Substitutions in a minibinder against a Nostocales ATP-binding protein

The target is an ATP-binding protein from Nostocales.

Target sequence: MKIQSLQLKYFKKFRSSTFDFTDSETGLARDIIVLIGMNGAGKTSLLQAIASTLGTATGRLKEPSDLEWAGFNYELLGSNWGRFEPEVNVQVQFSSAELQAVRDFQQKLREMGRDLQPPAEKHIVTLKWRNGRVQADSAAELFQFKGREYAKQLQRAEGFQVFDRVGTILWYTEQRTSTSLTTEDPNRKLEITEDILRDRLSKWRQFHQNELGWYRPSRTP

Starting binder sequence: DEIEELRPPAKHALLILVIDADPDEDEEPIKERAEEVLEPIRKRYGIKGIVFIINLGGDSHHHHH

Structure prediction before any mutation:
């Protein structure tokens, strides 16, 4: 699952901006994106827009306002522009293998008695965040984003290999991290920065989920 | 024990790297910094894509009126 483009309207500092993540020669979405800029240039805003939109589509979030990210204030997203709600478009590219995985997972879940509507099987889907909701042109297109949800339900019967077929978004910040922060040593008690938590959550989420690795505040009061 | 060994390659992975940079910095040194961070990730996941830089600079807005 790759991002082809991101369009932001009335989203924090962005009145109307389009970001193209495709290779101009091949037309294919990039595998590796490096966001650079000054602190406060909008790097976090792009990540927030991607995470809240994709998180909703994949079922990680019920709606974009459920994003529990430090510094994300849903009520203030459009405030610089006299708007309550931002508008976000995310164009997502699916490989044939990812589309096949969703089909295969749904078939197995139907054999287990689930009543599932078929996916659209589109290679490119546009997600639209409007009025606090994330939609596509059809409900069938949204079911293409449920691969990780289906894999979770099949994990007991099929094993962890089901997650090898699911799309994943990884993000990292440039940071200095000791190797002790990447271990599960129960006797280590270290101060954990937001960036370190995202790296650890991203590794865990990559294995089990197709979302950006967000820190859940279960470890903070 | 950690979560089960991460399976290489994540054929469908998108990787986003965020780097703080001054607007006057040359992109070549930043690209080298990015590749240093990416090296272990490439080996672990088998990700072979070319680094694509999106520079937000100090200007956080592209306005089209």
């Amino acid at each position: 699952m790759k991002i082809q483009s991101l369009q932001l309207k009335y989203f924090k500092k962005f009145r109307s901006s389009t970001f193209d993540f495709t290779d101009s020669e091949t037309g294919l979405a990039r595998d590796i994106i490096v966001l650079i800029g000054m602190n406060g240039a909008g790097k976090t805003s792009l990540l927030q827009a991607i995470a809240s939109t994709l998180g909703t589509a994949t079922g990680r979030l019920k709606e974009p306002s459920d994003l529990e990210w430090a510094g994300f204030n849903y009520e203030l997203l459009g405030s610089n522009w006299g708007r309550f709600e931002p508008e976000v478009n995310v164009q997502v590219q699916f490989s044939s293998a990812e589309l096949q995985a969703v089909r295969d997972f749904q078939q197995k879940l139907r054999e287990m008695g689930r009543d599932l509507q078929p996916p659209a099987e589109k290679h490119i889907v546009t997600l639209k965040w409007r009025n606090g909701r994330v939609q596509a042109d059809s409900a069938a297109e949204l079911f293409q984003f449920k691969g990780r949800e289906y894999a979770k339900q099949l994990q007991r019967a099929e094993g962890f290999q089901v997650f090898d077929r699911v799309g994943t978004i990884l993000w990292y910040t440039e940071q200095r991290t000791s190797t002790s922060l990447t271990t599960e040593d129960p006797n280590r008690k270290l101060e954990i920065t937001e960036d370190i938590l995202r790296d650890r959550l991203s590794k865990w989420r990559q294995f089990h989920q197709n979302e950006l690795g967000w820190y859940r505040p279960s470890r903070t009061p | 024990d950690e979560i089960e060994e991460l399976r290489p390659p994540a054929k469908h992975a998108l990787l986003i790297l965020v780097i703080d940079a001054d607007p006057d910095e040359d992109e070549e040194p930043i690209k080298e910094r990015a590749e240093e961070v990416l090296e272990p990730i490439r080996k672990r996941y088998g990700i072979k894509g070319i680094v694509f830089i999106i520079n937000l600079g100090g200007d956080s807005h592209h306005h089209h009126h």

All target–binder structures described here are computed models, and the outcomes drawn from them are predictions, not measurements.

The first variant, A34V with G49S, is a much better predicted binder than the starting design. In the binder's second helix, Val34 keeps alanine's contact with target Val34 and also reaches target Leu197, plausibly filling a hydrophobic gap. In the second strand, where glycine only grazed the target, Ser49 rests against target Ile32 and forms a backbone hydrogen bond to Arg30. The pose shifts, and neither substitution can be credited alone. Both are carried forward.

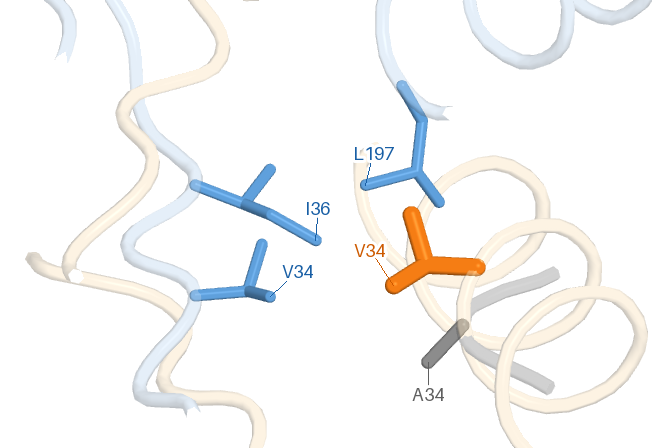
A34V near target Val34, Ile36 and Leu197, with the old side chain gray, the new one orange and target residues blue. Dashes in these pictures mark polar contacts in a single prediction; the text follows the consensus of the predictions, so the two can differ.

Combining L17W, I30E and I50E is expected to reduce affinity greatly. In the first strand, Trp17 trades leucine's contacts with target Val34, Tyr172, Leu197 and Arg200 for Ile192. Glu30 exchanges packing against target Ile36 and Leu190 for a salt bridge to Lys189, and Glu50 loses the backbone pairing with target Ile32 and Val34. Any of these losses could be responsible.

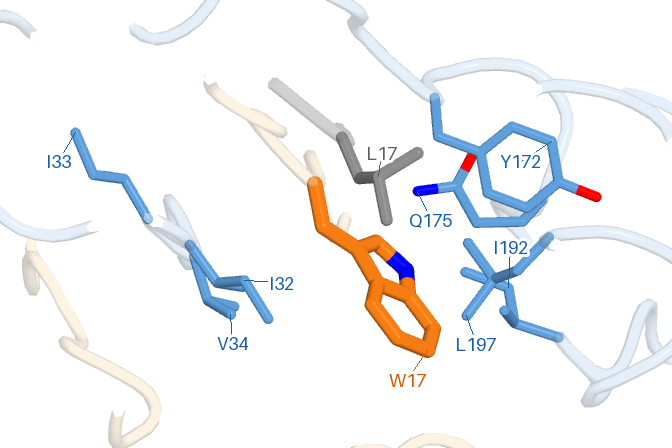
L17W among target Val34, Tyr172, Ile192 and Leu197.

S49N is predicted to be strongly deleterious. Binder Ser49 sits against target Arg30 and Ile32, whereas the asparagine variant cannot be placed reliably. The larger side chain may fit poorly, but there are no dependable contacts to confirm this.

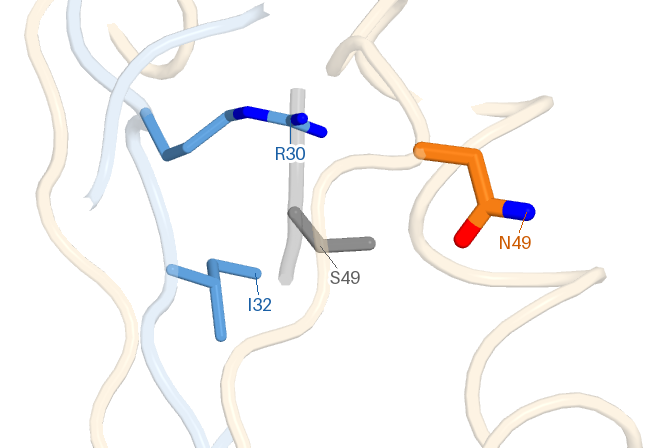
S49N, laid onto the earlier pose, beside target Arg30 and Ile32.

With D20N, at the end of the first strand, the modelled interface deteriorates sharply. Aspartate forms a salt bridge with target Lys43, while asparagine hydrogen-bonds to Lys43 and Asn39 in a shifted pose. The charge pair appears to be worth more than relief from the nearby like charge of target Glu174.

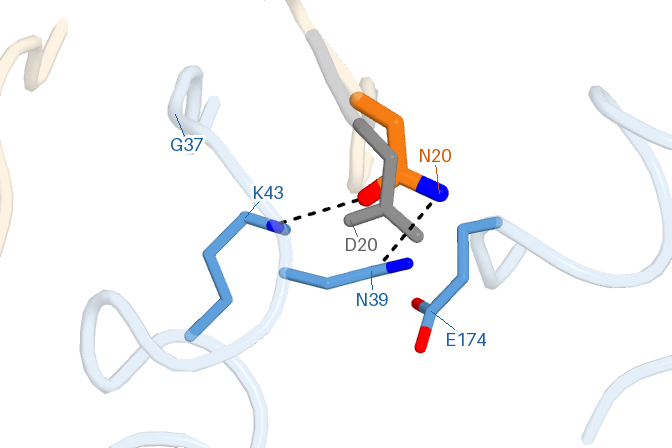
D20N with target Asn39, Lys43 and Glu174.

The variant carrying L6I, L14T and L17I is a much poorer predicted binder. Position 6, in the binder's first helix, moves from target Leu201 and Trp204 to Gln209. In the first strand, Thr14 loses target Ile3 and Asp31, and Ile17 retains only its backbone pairing. This variant alone cannot assign the damage to any one substitution.

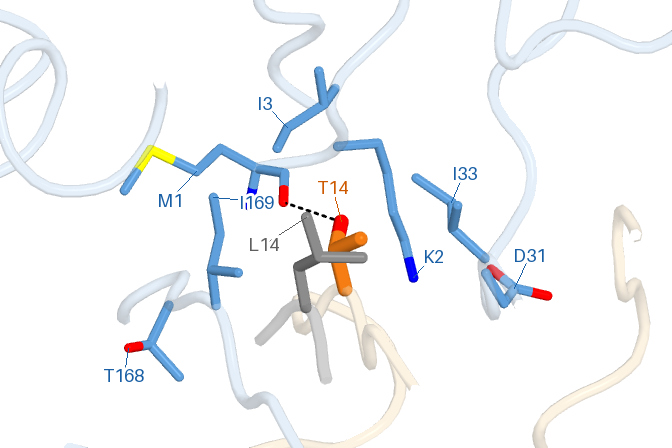
L14T near target Met1, Ile3, Ile33 and Ile169.

V18A with R33Y is expected to reduce affinity severely. In the best design so far, binder Val18 touches target Lys43, Leu47 and Thr173, and binder Arg33 forms a salt bridge with target Glu194. No trustworthy arrangement emerges for the variant, so lost packing and lost charge remain only possible causes.

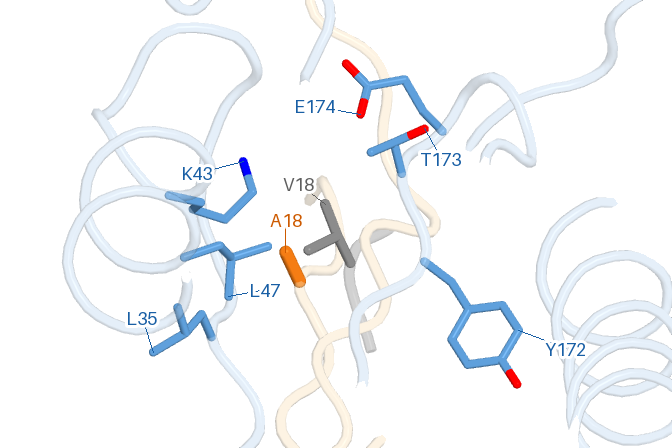
V18A with target Lys43, Leu47 and Thr173.

L56K gives a far poorer predicted binder. This loop leucine lies against target Lys13, Phe14 and Ala41, and with lysine the binder's placement becomes uncertain. A positive charge may be unwelcome on a partly nonpolar patch that already holds a lysine.

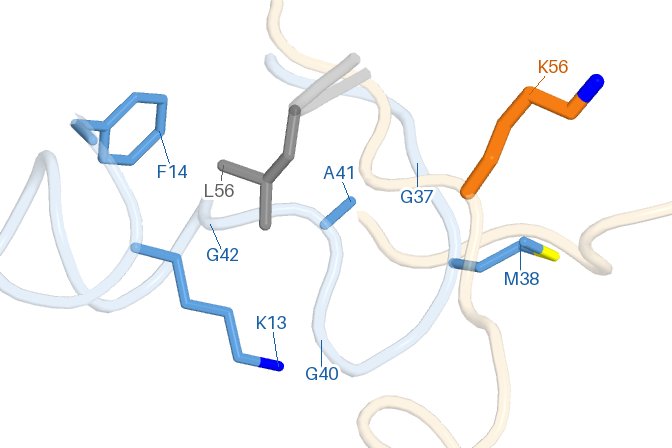
L56K, superimposed on the earlier pose, near target Lys13, Phe14 and Ala41.

D24M, in the loop after the first strand, is predicted to be highly deleterious. Aspartate pairs with target Lys189, whereas methionine finds no lasting partner and the pose shifts. The salt bridge probably helps to anchor this loop.

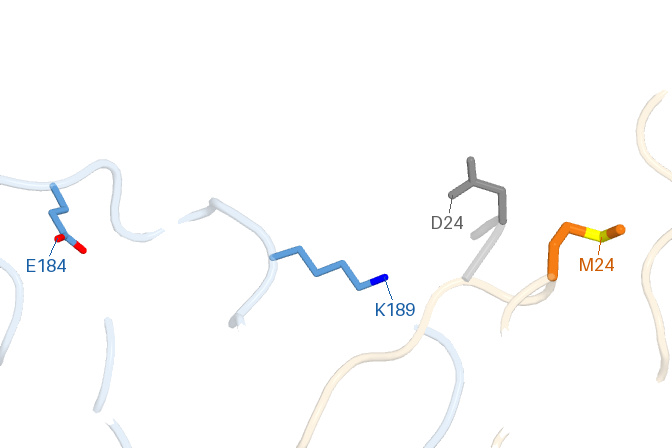
D24M with target Glu184 and Lys189.

When K11E and A13L are made together, the modelled interface deteriorates markedly. Binder position 11 only brushes the target with either charge. Leu13 contacts target Leu201 where alanine met Trp204, and binder Leu6 loses both of these partners. Crowding by the new leucine is plausible, although the charge reversal may also contribute.

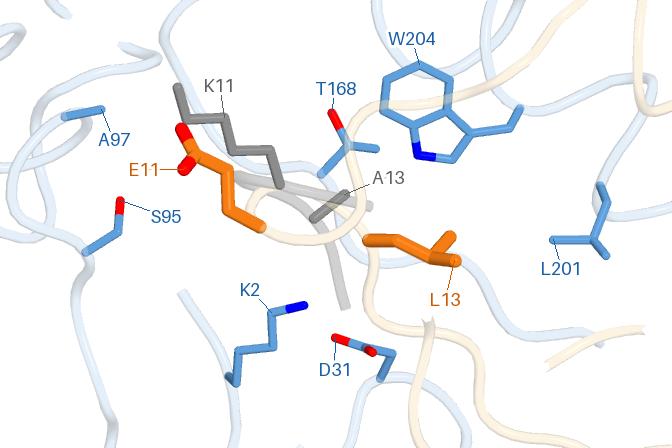
A13L and K11E near target Lys2, Leu201 and Trp204.

I16Y with F52Y is expected to reduce affinity substantially. Binder Ile16 originally nestles among target Leu35, Leu47 and Trp171, and binder Phe52 against target Phe21 and Leu35. The variant adopts a different pose, with Tyr16 hydrogen-bonded to target Glu174 and the backbone partners of position 52 switched from target Val34 and Ile36 to Ile33 and Leu35. The original nonpolar sites may not accommodate the extra bulk or hydroxyl groups.

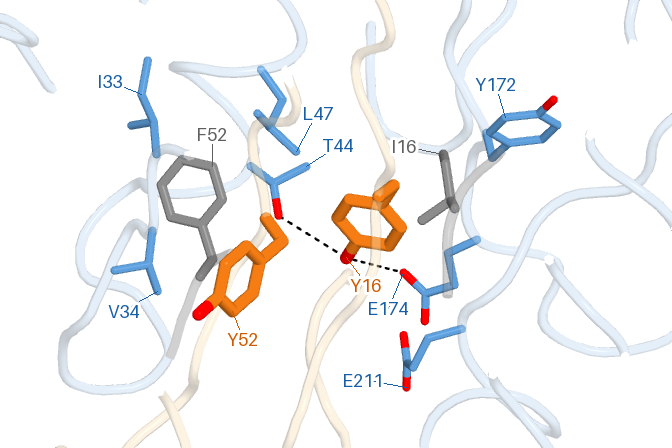
I16Y and F52Y near target Ile33, Val34, Thr44 and Glu174, with the old binder laid onto the new pose.

L6I on its own is predicted to be beneficial and is carried forward. Ile6 keeps leucine's contact with target Leu201 but gives up Trp204, which binder Pro8 now meets. Binder His12 gains hydrogen bonds to the backbone of target Asp164 and Val166. The benefit thus seems indirect, as the contacts at position 6 do not explain it.

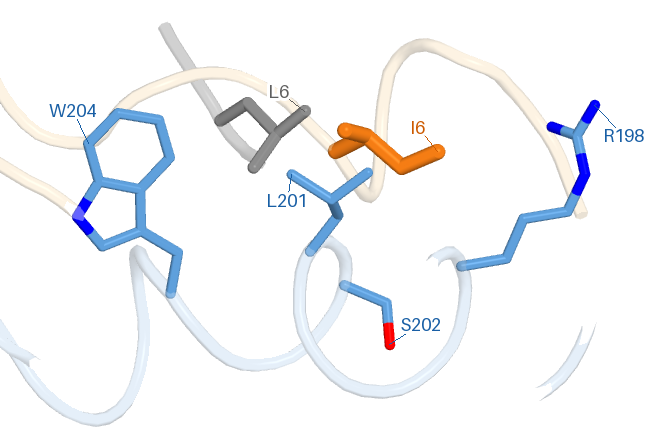
L6I beside target Leu201 and Trp204.

Adding L14T to this design yields a much poorer predicted binder. Binder Leu14 occupies a cluster that includes target Ile3, Ile33 and Ile169. Threonine preserves the strand pairing and hydrogen-bonds to the backbone of target Met1, but loses Lys2, Ile3 and Asp31. A smaller, polar side chain probably underfills this site.

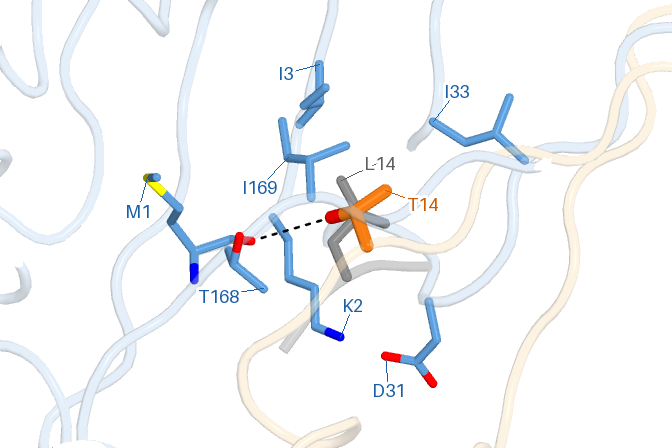
L14T with target Met1, Lys2, Ile3 and Asp31.

With P9V, A13S and D22L, the modelled interface improves. Val9 retains proline's contacts with target Trp204, Arg205 and His208. Ser13 replaces alanine's packing against target Trp204 with hydrogen bonds to Lys2, His208 and the Thr168 backbone. Leu22 gives up salt bridges to target Arg176 and Lys189 and instead lies against Leu181 and Lys189. Either the new hydrogen bonds or the added nonpolar contact could help, but their contributions cannot be separated. All three substitutions are kept.

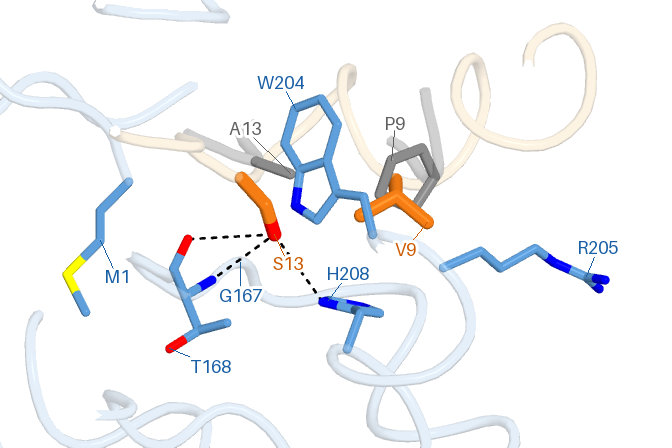
A13S and P9V near target Thr168, Trp204, Arg205 and His208.

R33K with I53V is predicted to be roughly neutral and is not adopted. Lysine reproduces arginine's salt bridge to target Glu194 and its contact with Leu190, while binder position 53 stays at the margin of target Ile36. These conservative exchanges appear to preserve the local chemistry.

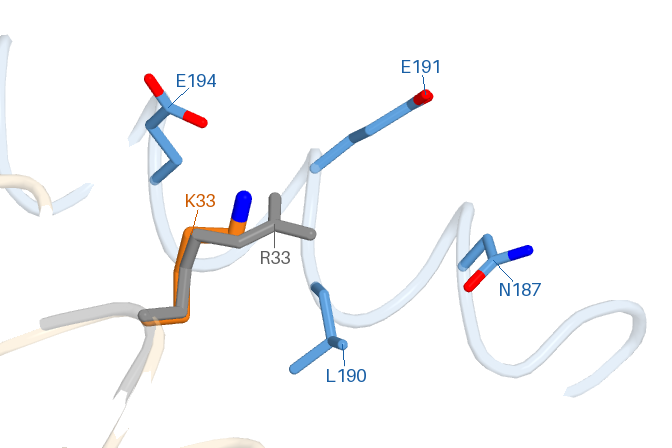
R33K beside target Leu190 and Glu194.

L14T, now made in the design containing Val9, Ser13 and Leu22, is again expected to reduce affinity greatly. Threonine hydrogen-bonds to the backbone of target Ile3, but of leucine's packing partners only target Ile33 remains. The polar bond apparently cannot compensate for the lost hydrophobic burial.

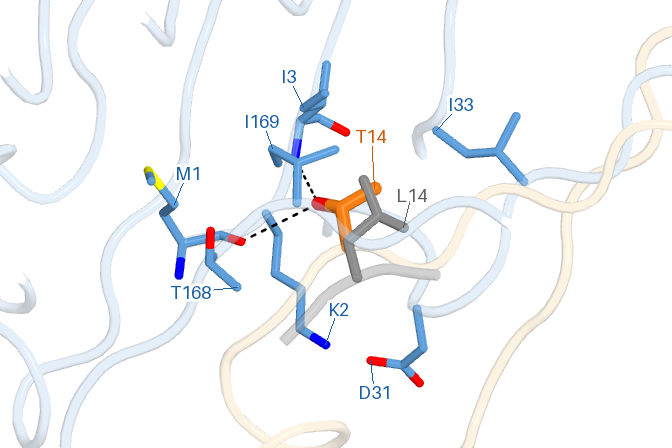
L14T among target Ile3, Ile33 and Ile169.

L17I alone leaves predicted affinity about unchanged, and the best design so far keeps leucine. Isoleucine maintains the backbone pairing and the contact with target Arg200, while exchanging Val34 and Tyr172 for Leu197 and Leu201. One set of nonpolar contacts seems to stand in for another.

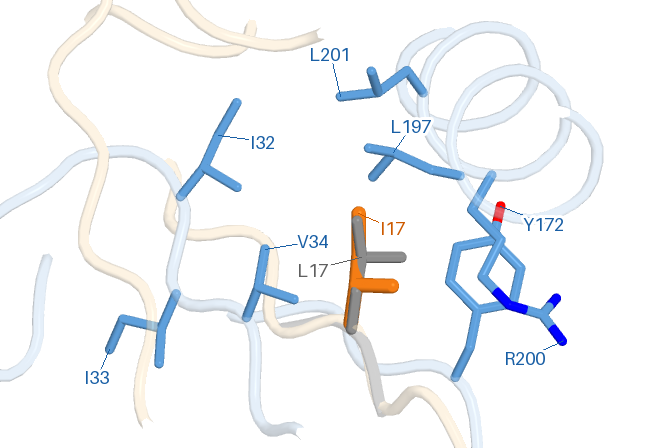
L17I with target Val34, Tyr172, Leu197, Arg200 and Leu201.

Together, L14T and L17I are predicted to be strongly deleterious. Thr14 again loses most of leucine's packing, while Ile17 meets target Ile32, Leu197 and Leu201 in a shifted pose. Given the results for each substitution alone, threonine is the likely cause.

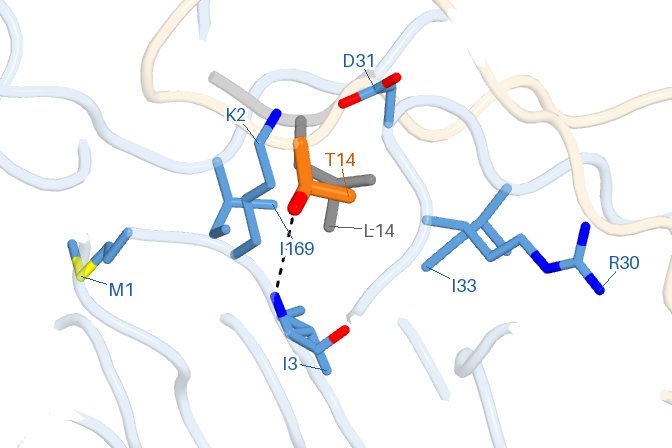
L14T near target Ile3, Asp31, Ile33 and Ile169.

The best design overall carries L6I, P9V, A13S, D22L, A34V and G49S, and is a much better predicted binder than the starting design.

Final binder sequence: DEIEEIRPVAKHSLLILVIDALPDEDEEPIKERVEEVLEPIRKRYGIKSIVFIINLGGDSHHHHH

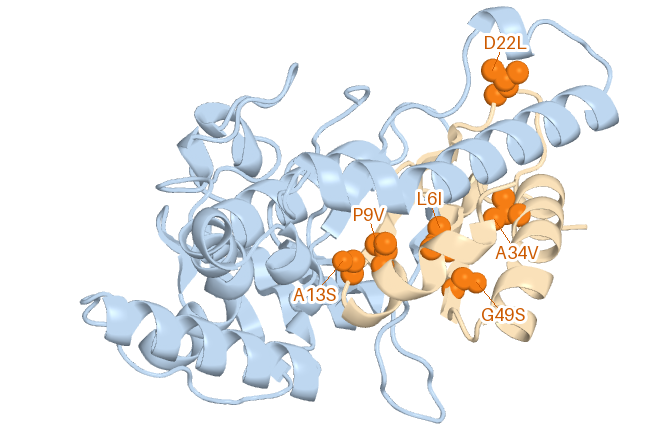
The final complex, with the target pale blue, the binder pale orange and side chains that differ from the start as orange spheres.

The predictions favor a binder whose strands pair with the target's own: binder residues 14–19 run between target segments 31–37 and 168–172, and binder residues 48–54 flank the first of these segments. The strands call for nonpolar side chains, most clearly leucine at position 14, with leucine or isoleucine at 17. Binder Ile16, Val18, Ile50 and Phe52, along with helical Ile30, also seem worth keeping, although they were changed only in combinations.

Around this core, the favored binder has Ile6, Val9 and Val34 against the target helix spanning Leu197 to His208, a small residue such as serine at 13, and leucines at 22 and 56. It places aspartates at 20 and 24 opposite target Lys43 and Lys189, and arginine or lysine at 33 opposite target Glu194. The models argue against threonine at binder position 14, asparagine at 49, lysine at 56 and loss of the charge at 20 or 24. With less certainty, they also disfavor bulkier residues at 13, 16 and 17 and glutamate at 30 or 50.